# Interface mutations in a minibinder against the toxin RelE

## The starting design and how it sat

The starting design was a 64-residue minibinder of three helices, modelled against the addiction module toxin RelE from Candidatus Taylorbacteria. The target sequence may cover only one domain of the protein.

Target sequence: MEYKIVPTKTFERTLKKLDRAVAKRALAKINKLRNNTGEIIRLHFTPKGLEGLYKYKIGEWRVLLWLDESKKEITLYRVGHRKEIYRNL

Starting design: GEEESEDEEEDALMLYGLFMDLVAEAIENSDDEEKAEMVREWLEDPEFREMMRIGIEAARREAQ

In silico complex, binder last:
């Protein structure tokens, strides 16, 4: 059963900051997560309340996302270069 | 290894950014006790504090 991809307003803002070619590639890779979540990675540490937080690597870019296996949903939170994804918008 | 250390720093940076987002949101909504309690519990967790230390150091290096 495939996953529903749910972008957030924050994700859309960070996506718009990427070069068009990078954004297109990122969206294509993200769409594949609907049928295969095997490449998403748990963070080394997540505090209480953030247990569903994962990252997905696309070259030097990262997607920060929430995985809800019971609802079969992936909520996209942020996308950006690995060294810049922490910055507040 | 160094690659694992870099991944730990990357994760620390991501958590630092998320934490700063939550703090900013709590400030804007002065009556958001749920977020305030969550932030307080995190700051009391030694492992979270270590990740924040790593993230802050990494962010400082990137700002040079």

All structures and changes in binding described here were computed, and none was measured.

Binder helix 1 supplied much of the interface. Its acidic residues D7, E10 and D11 formed salt bridges with a basic patch on the target's strands, made up of K55, K57 and R62. Further along, binder L13, M14, L15, Y16 and L18 lay against a largely nonpolar surface that included target L43, F45, L50, Y77, I85 and Y86. Binder W42 in helix 2 and E47, F48 and M51 in helix 3 gathered around the target loop bearing F45 and P47, while binder A59 met target Y86.

Each trial was made on the current lead, meaning the best design up to that point, and compared with it.

## The loop edges and the basic patch

Trial 1 introduced M38L in helix 2, which was predicted to be neutral. Binder M38 had no lasting contact with the target, and the leucine only grazed target K48. A salt bridge appeared between binder E41 and the same lysine, without evident benefit. The starting design remained the current lead.

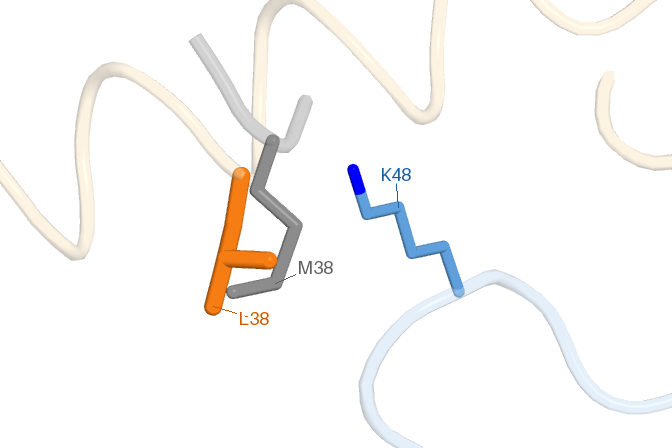
Binder mutation M38L, with the old side chain in gray, the new one in orange and target K48 in blue. Dashes in these pictures mark polar contacts in a single prediction; the discussion ignores those that don't recur across predictions.

Trial 2 combined E10D, E47W and A59V, and scored below the current lead. Binder E10 had formed salt bridges with target K55 and R62, while binder E47 and A59 had rested on target F45 and Y86, respectively. The variant could not be placed on the target with confidence, so its contacts were unknown. A shorter acid at position 10 may have reached the basic patch poorly, but either of the other mutations could have been responsible. None was kept.

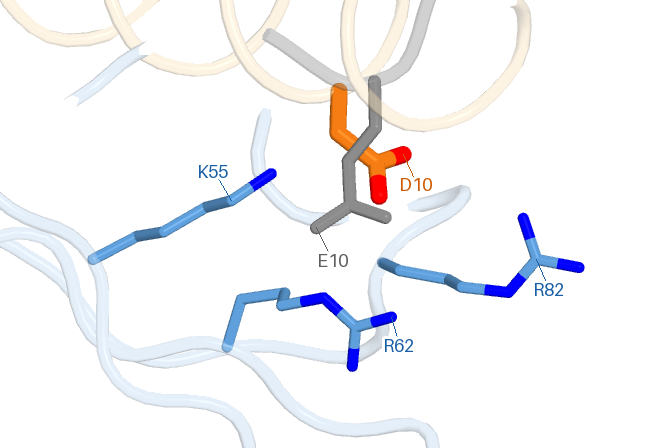
Binder mutation E10D with target K55, R62 and R82.

In trial 3, E8L and A59L together gave a predicted gain. In helix 1, binder E8 had only brushed target H44, whereas L8 packed against it. In helix 3, L59 met target Y86 as the alanine had, but with a larger side chain. Binder M14 also reached target L64 and binder E62 hydrogen-bonded to target Y86, although binder L18 and D21 lost their contacts with target Y77. More nonpolar surface against the target's rings plausibly helped, but the leucines were not tested separately. Both were carried forward.

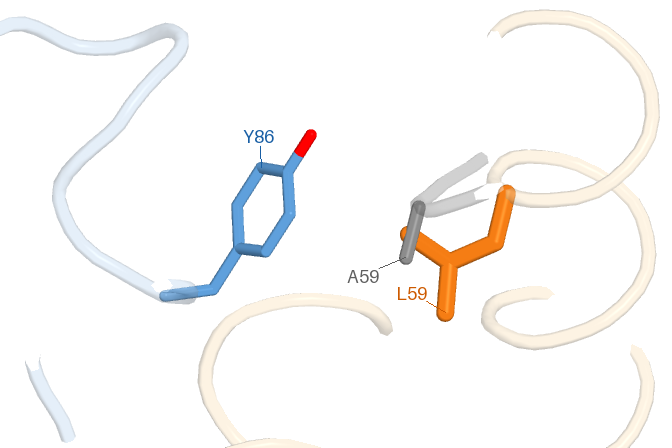
Binder mutation A59L beside target Y86.

Trial 4 made E10I, E47D and L59V, leaving the design less likely to bind, by the model. No reliable binding arrangement emerged. Isoleucine could not supply the charge with which binder E10 had paired with target K55 and R62, a plausible cause of the loss. However, the side chains facing target F45 and Y86 were shortened at the same time, so the cause remained open. The current lead was retained.

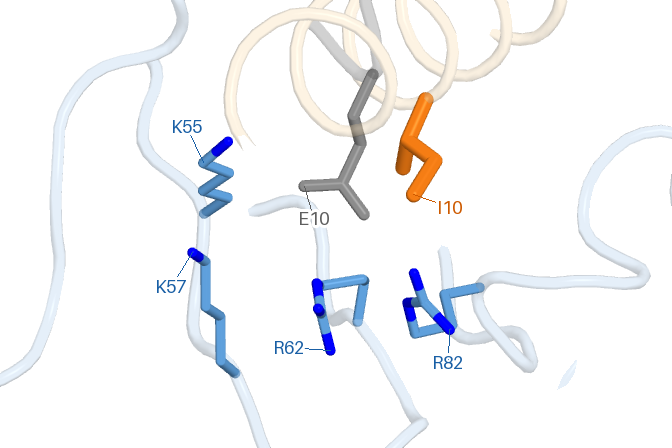
Binder mutation E10I with target K55, K57, R62 and R82.

## Helix 1 against the strands and target H44

Trial 5 tested M14I alone, and it was predicted to be beneficial. The methionine had stretched across target K55, R62, L64 and I85. Isoleucine confined itself to the nonpolar pair, L64 and I85, and binder L18 regained its contact with target Y77. A compact, branched side chain probably fitted this hydrophobic spot better than a long, flexible one that also leaned on charged residues. M14I became part of the current lead.

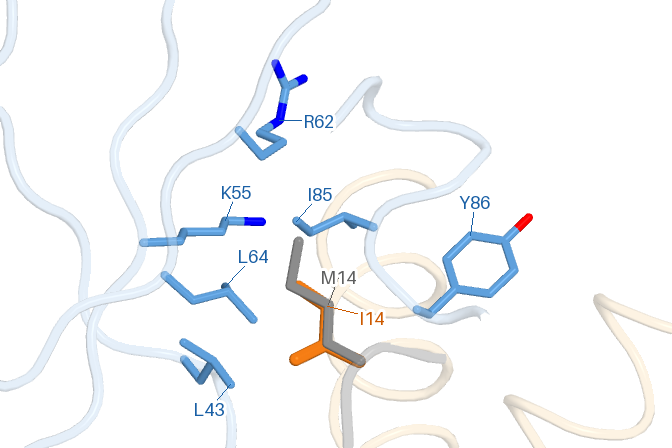
Binder mutation M14I among target L43, K55, R62, L64, I85 and Y86.

Trial 6 brought together E4Q, D7Y and W42L, for a large predicted loss. Binder position 4 gave up only a glancing contact with target H44. Y7 lay against that histidine, in place of the salt bridges from D7 to target K55 and K57. L42 still touched target P47, but lacked the tryptophan's packing on target L50 and its hydrogen bond to the backbone of target K48. Either the lost charge or the lost indole ring could have been costly, and new contacts at binder I14 and D21 did not compensate. The variant was dropped.

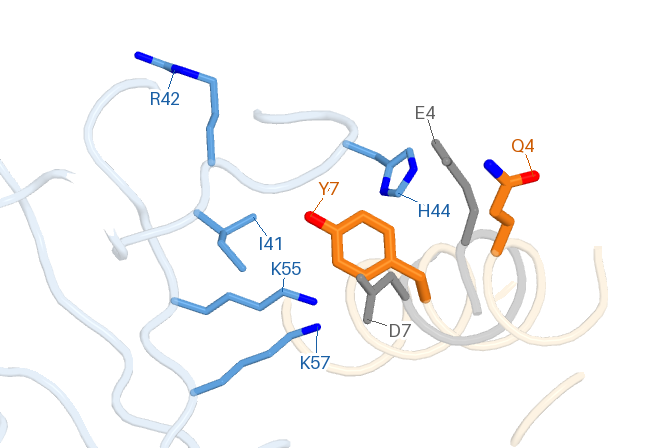
Binder mutations D7Y and E4Q with target I41, R42, H44, K55 and K57.

With D7S alone, trial 7 scored about level with the current lead and was not adopted. A hydrogen bond from serine to target K55 replaced the salt bridges with target K55 and K57. A negative charge at binder position 7 therefore seemed dispensable, at least when a polar contact remained.

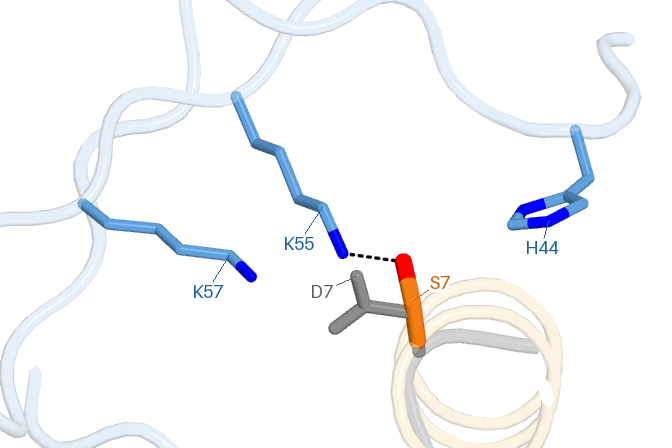
Binder mutation D7S with target H44, K55 and K57.

D11I, in trial 8, was predicted to be strongly deleterious. Binder D11 had hydrogen-bonded to both the backbone and the side chain of target H44, formed a salt bridge with target K55 and rested against target L43. Isoleucine preserved only the L43 contact. Neighbouring contacts shifted too: binder L8 moved from target H44 to F45, binder L15 moved from target F45 to T46, and binder F48 lost target F45. The aspartate, which was retained, appeared to hold this target loop in position for the surrounding residues.

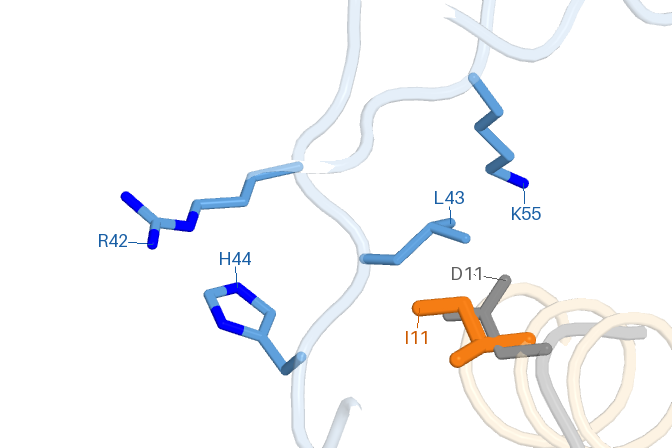
Binder mutation D11I with target R42, L43, H44 and K55.

## The nonpolar surface around target F45, Y77 and Y86

Trial 9 paired L13I with M51L and scored below the current lead, so neither was kept. Binder position 13 still met target Y86, and position 51 still met target F45. Binder L18 added contacts with target L50 and R78, but binder E62 lost a hydrogen bond to target Y86 and a salt bridge with target R87. A change of shape beside the tyrosine may have disturbed that edge of the interface, although M51L could also have contributed.

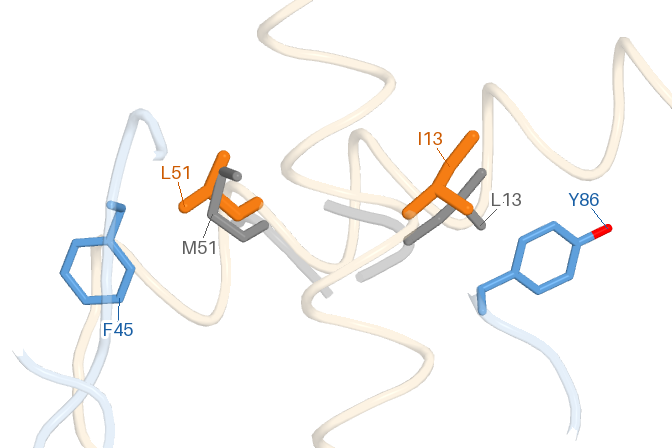
Binder mutations L13I and M51L with target F45 and Y86.

In trial 10, D21H, E47D and F48L made the design far less likely to bind, by the model. Binder D21 had formed a salt bridge with target R78, whereas H21 lay against target L89 and hydrogen-bonded to its backbone. Binder D47 and L48 kept their predecessors' partners, target F45 for both and target P47 for L48. The contacts did not readily explain so large a loss, though leucine may have covered the loop less fully than an aromatic ring. The set was discarded.

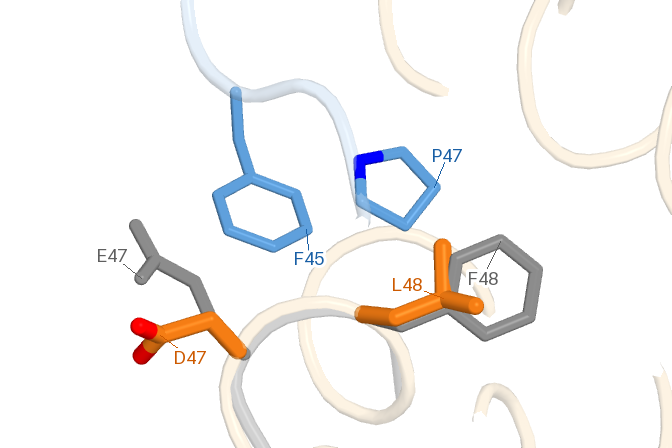
Binder mutations F48L and E47D with target F45 and P47.

Trial 11 introduced S5E, D7E and L18F, and scored above the current lead. Binder position 5 made no stable contact before or after, and E7 kept the salt bridges with target K55 and K57. Where L18 had touched only target Y77, F18 reached target L50, L53, W66, Y77 and L89. Binder I14 also gained target L43 and binder L15 gained target P47, while binder D21 lost its salt bridge with target R78. The ring probably filled a hydrophobic pocket that leucine had left partly empty, although no variant isolated its effect. All three mutations were carried forward.

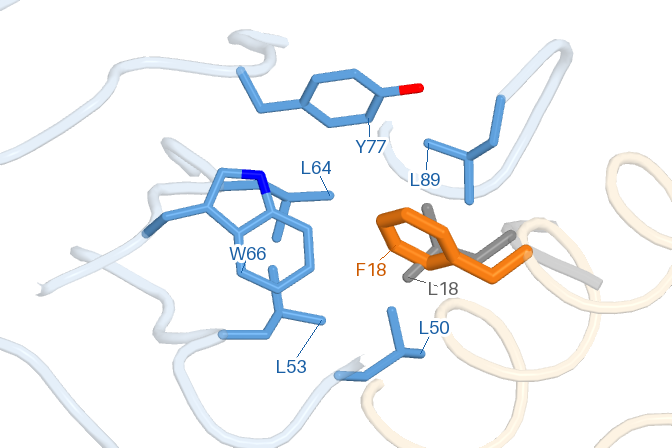
Binder mutation L18F among target L50, L53, L64, W66, Y77 and L89.

## The H44 loop and the rim of the site

Trial 12 made the single mutation D11Q, which brought a large predicted loss and was not kept. Glutamine still touched target L43 and hydrogen-bonded to the backbone of target H44, but lacked the bond to the histidine side chain and the salt bridge with target K55. Binder L8 came away from target H44, and binder L15 from target F45 and P47. Taken with D11I, this suggested that polarity was not enough, and that the site favored the charge, the short reach or both of aspartate.

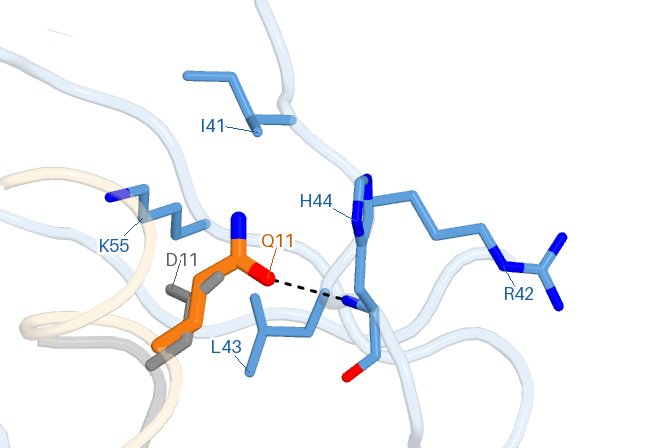
Binder mutation D11Q with target I41, R42, L43, H44 and K55.

E7S and A36V, in trial 13, were together predicted to be neutral. Serine again offered a hydrogen bond to target K55 in place of the salt bridges, and binder I14 lost touch with target L43. Position 36 in helix 2 had no steady partner on the target in either form. The result agreed with trial 7, and the current lead stood.

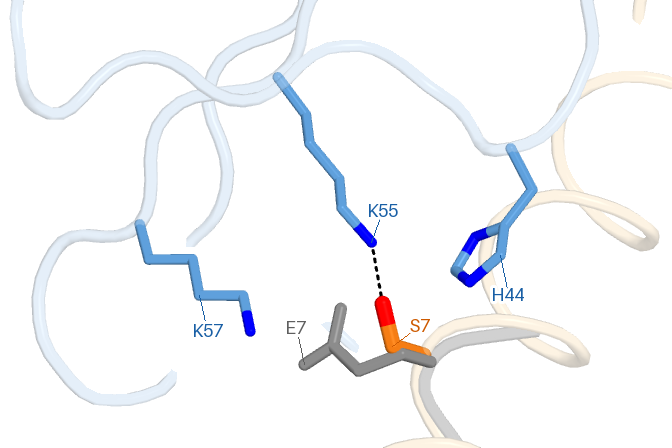
Binder mutation E7S with target H44, K55 and K57.

Trial 14 tested L13F, which was predicted to be deleterious. Phenylalanine lay against target Y86 as leucine had, but binder E62 lost its hydrogen bond to that tyrosine. Binder L15 and F18 also lost target P47 and L89, respectively, although binder D21 recovered its salt bridge with target R78. The bulkier ring may have shifted how helix 1 sat. Since the E62 hydrogen bond had also vanished in the variant carrying L13I, leucine's shape seemed the best suited of the three, and it stayed.

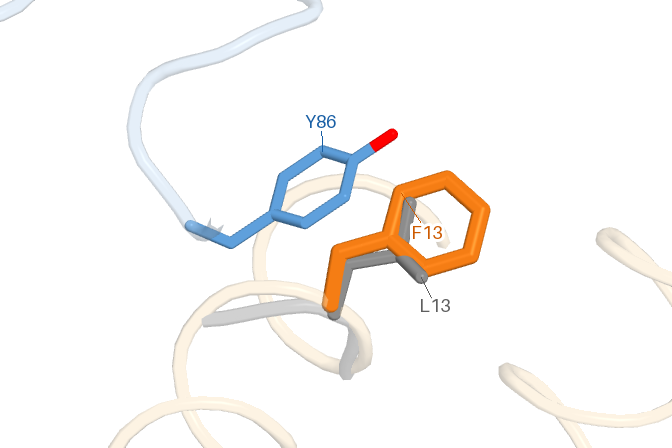
Binder mutation L13F beside target Y86.

Trial 15 combined D21Q, E41S and E47G, with essentially no change in predicted binding. Binder Q21 touched target L89 just as the aspartate had. S41 gave up a salt bridge with target K48, and G47 kept only a trace of the contact with target F45. These interactions of binder E41 and E47 apparently contributed little, as is common for charged side chains exposed to water. The mutations were not adopted.

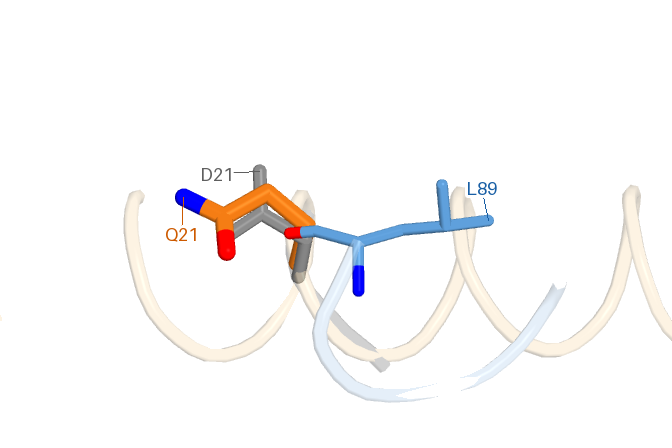
Binder mutation D21Q beside target L89.

In trial 16, D31E and M38L scored on a par with the current lead, which stayed unchanged. Position 31, in a binder loop, had no regular contact with the target as either acid. L38 packed against target K48, which methionine had only skimmed. As in trial 1, leucine beside this flexible lysine offered no evident advantage.

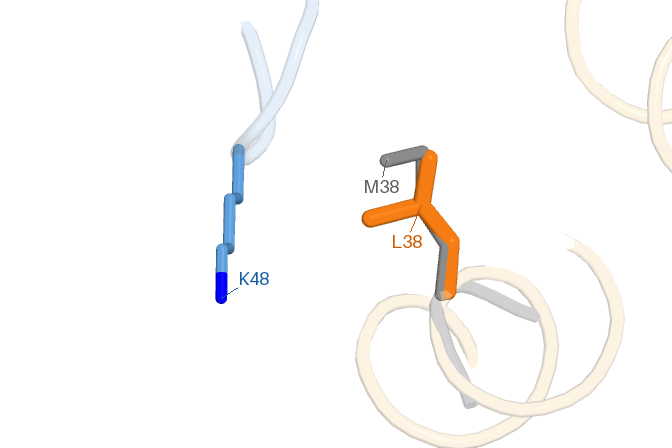
Binder mutation M38L beside target K48.

Trial 17 made L8E, E47N and F48M, and scored far below the current lead. Binder E8 touched target H44 and F45, and N47 stayed against target F45. M48 kept target P47 but lost F45, which binder E50 and I54 now contacted. Because position 47 had tolerated glycine, the likelier causes were the lost aromatic ring at 48 and the return of a charge at 8. Their shares could not be separated, and none of the mutations was kept.

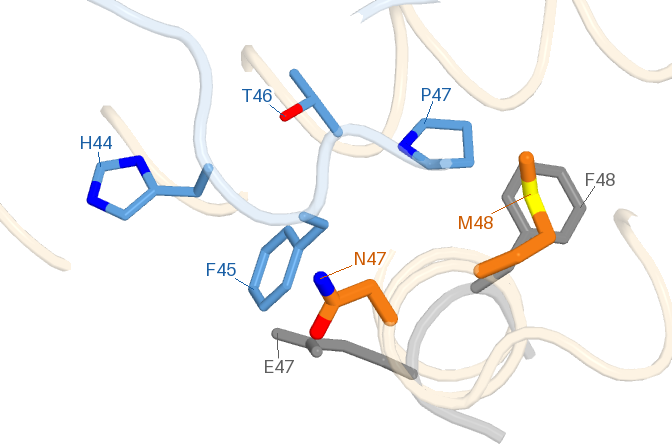
Binder mutations F48M and E47N with target H44, F45, T46 and P47.

## The whole interface

The best design overall came from trial 11. It carried S5E, D7E, E8L, M14I, L18F and A59L, scored far above the starting design, and had a confidently predicted interface.

Final design: GEEEEEELEEDALILYGFFMDLVAEAIENSDDEEKAEMVREWLEDPEFREMMRIGIEALRREAQ

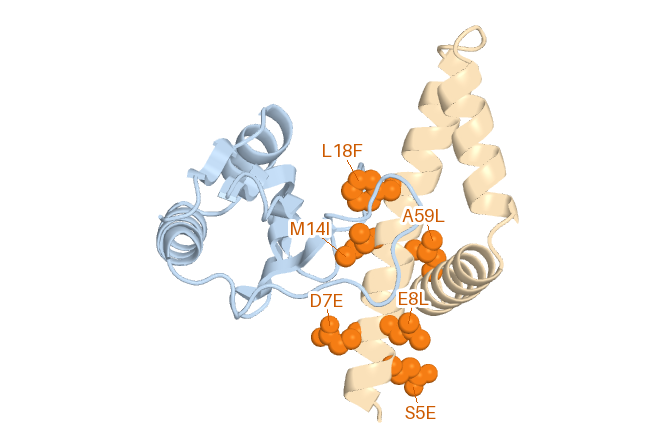
The final complex, with the target in pale blue, the binder in pale orange and side chains that differ from the start as orange spheres.

The predictions favored a helix with an acidic start facing the target's basic patch, followed by a closely fitted hydrophobic face. Single mutations gave the firmest evidence: aspartate at binder position 11 to link target H44 and K55, isoleucine at 14 against target L64 and I85, and leucine at 13 against target Y86.

Combined mutations gave more tentative support to phenylalanine at binder position 18, in the pocket lined by target L50, L53, W66, Y77 and L89, and to leucines at binder positions 8 and 59. They also argued for keeping binder E10 opposite target K55 and R62, and the aromatic binder residues W42 and F48 around target P47.

The changes to avoid, by the model, were removing the charge of binder D11, enlarging L13, and combinations that replaced E10, W42 or F48. Binder position 7 accepted either acid or serine, and positions 21, 31, 36, 38, 41 and 47 each tolerated a substitution without predicted benefit. Overall, the predictions favored improving the nonpolar fit while leaving the polar anchor at binder D11 intact.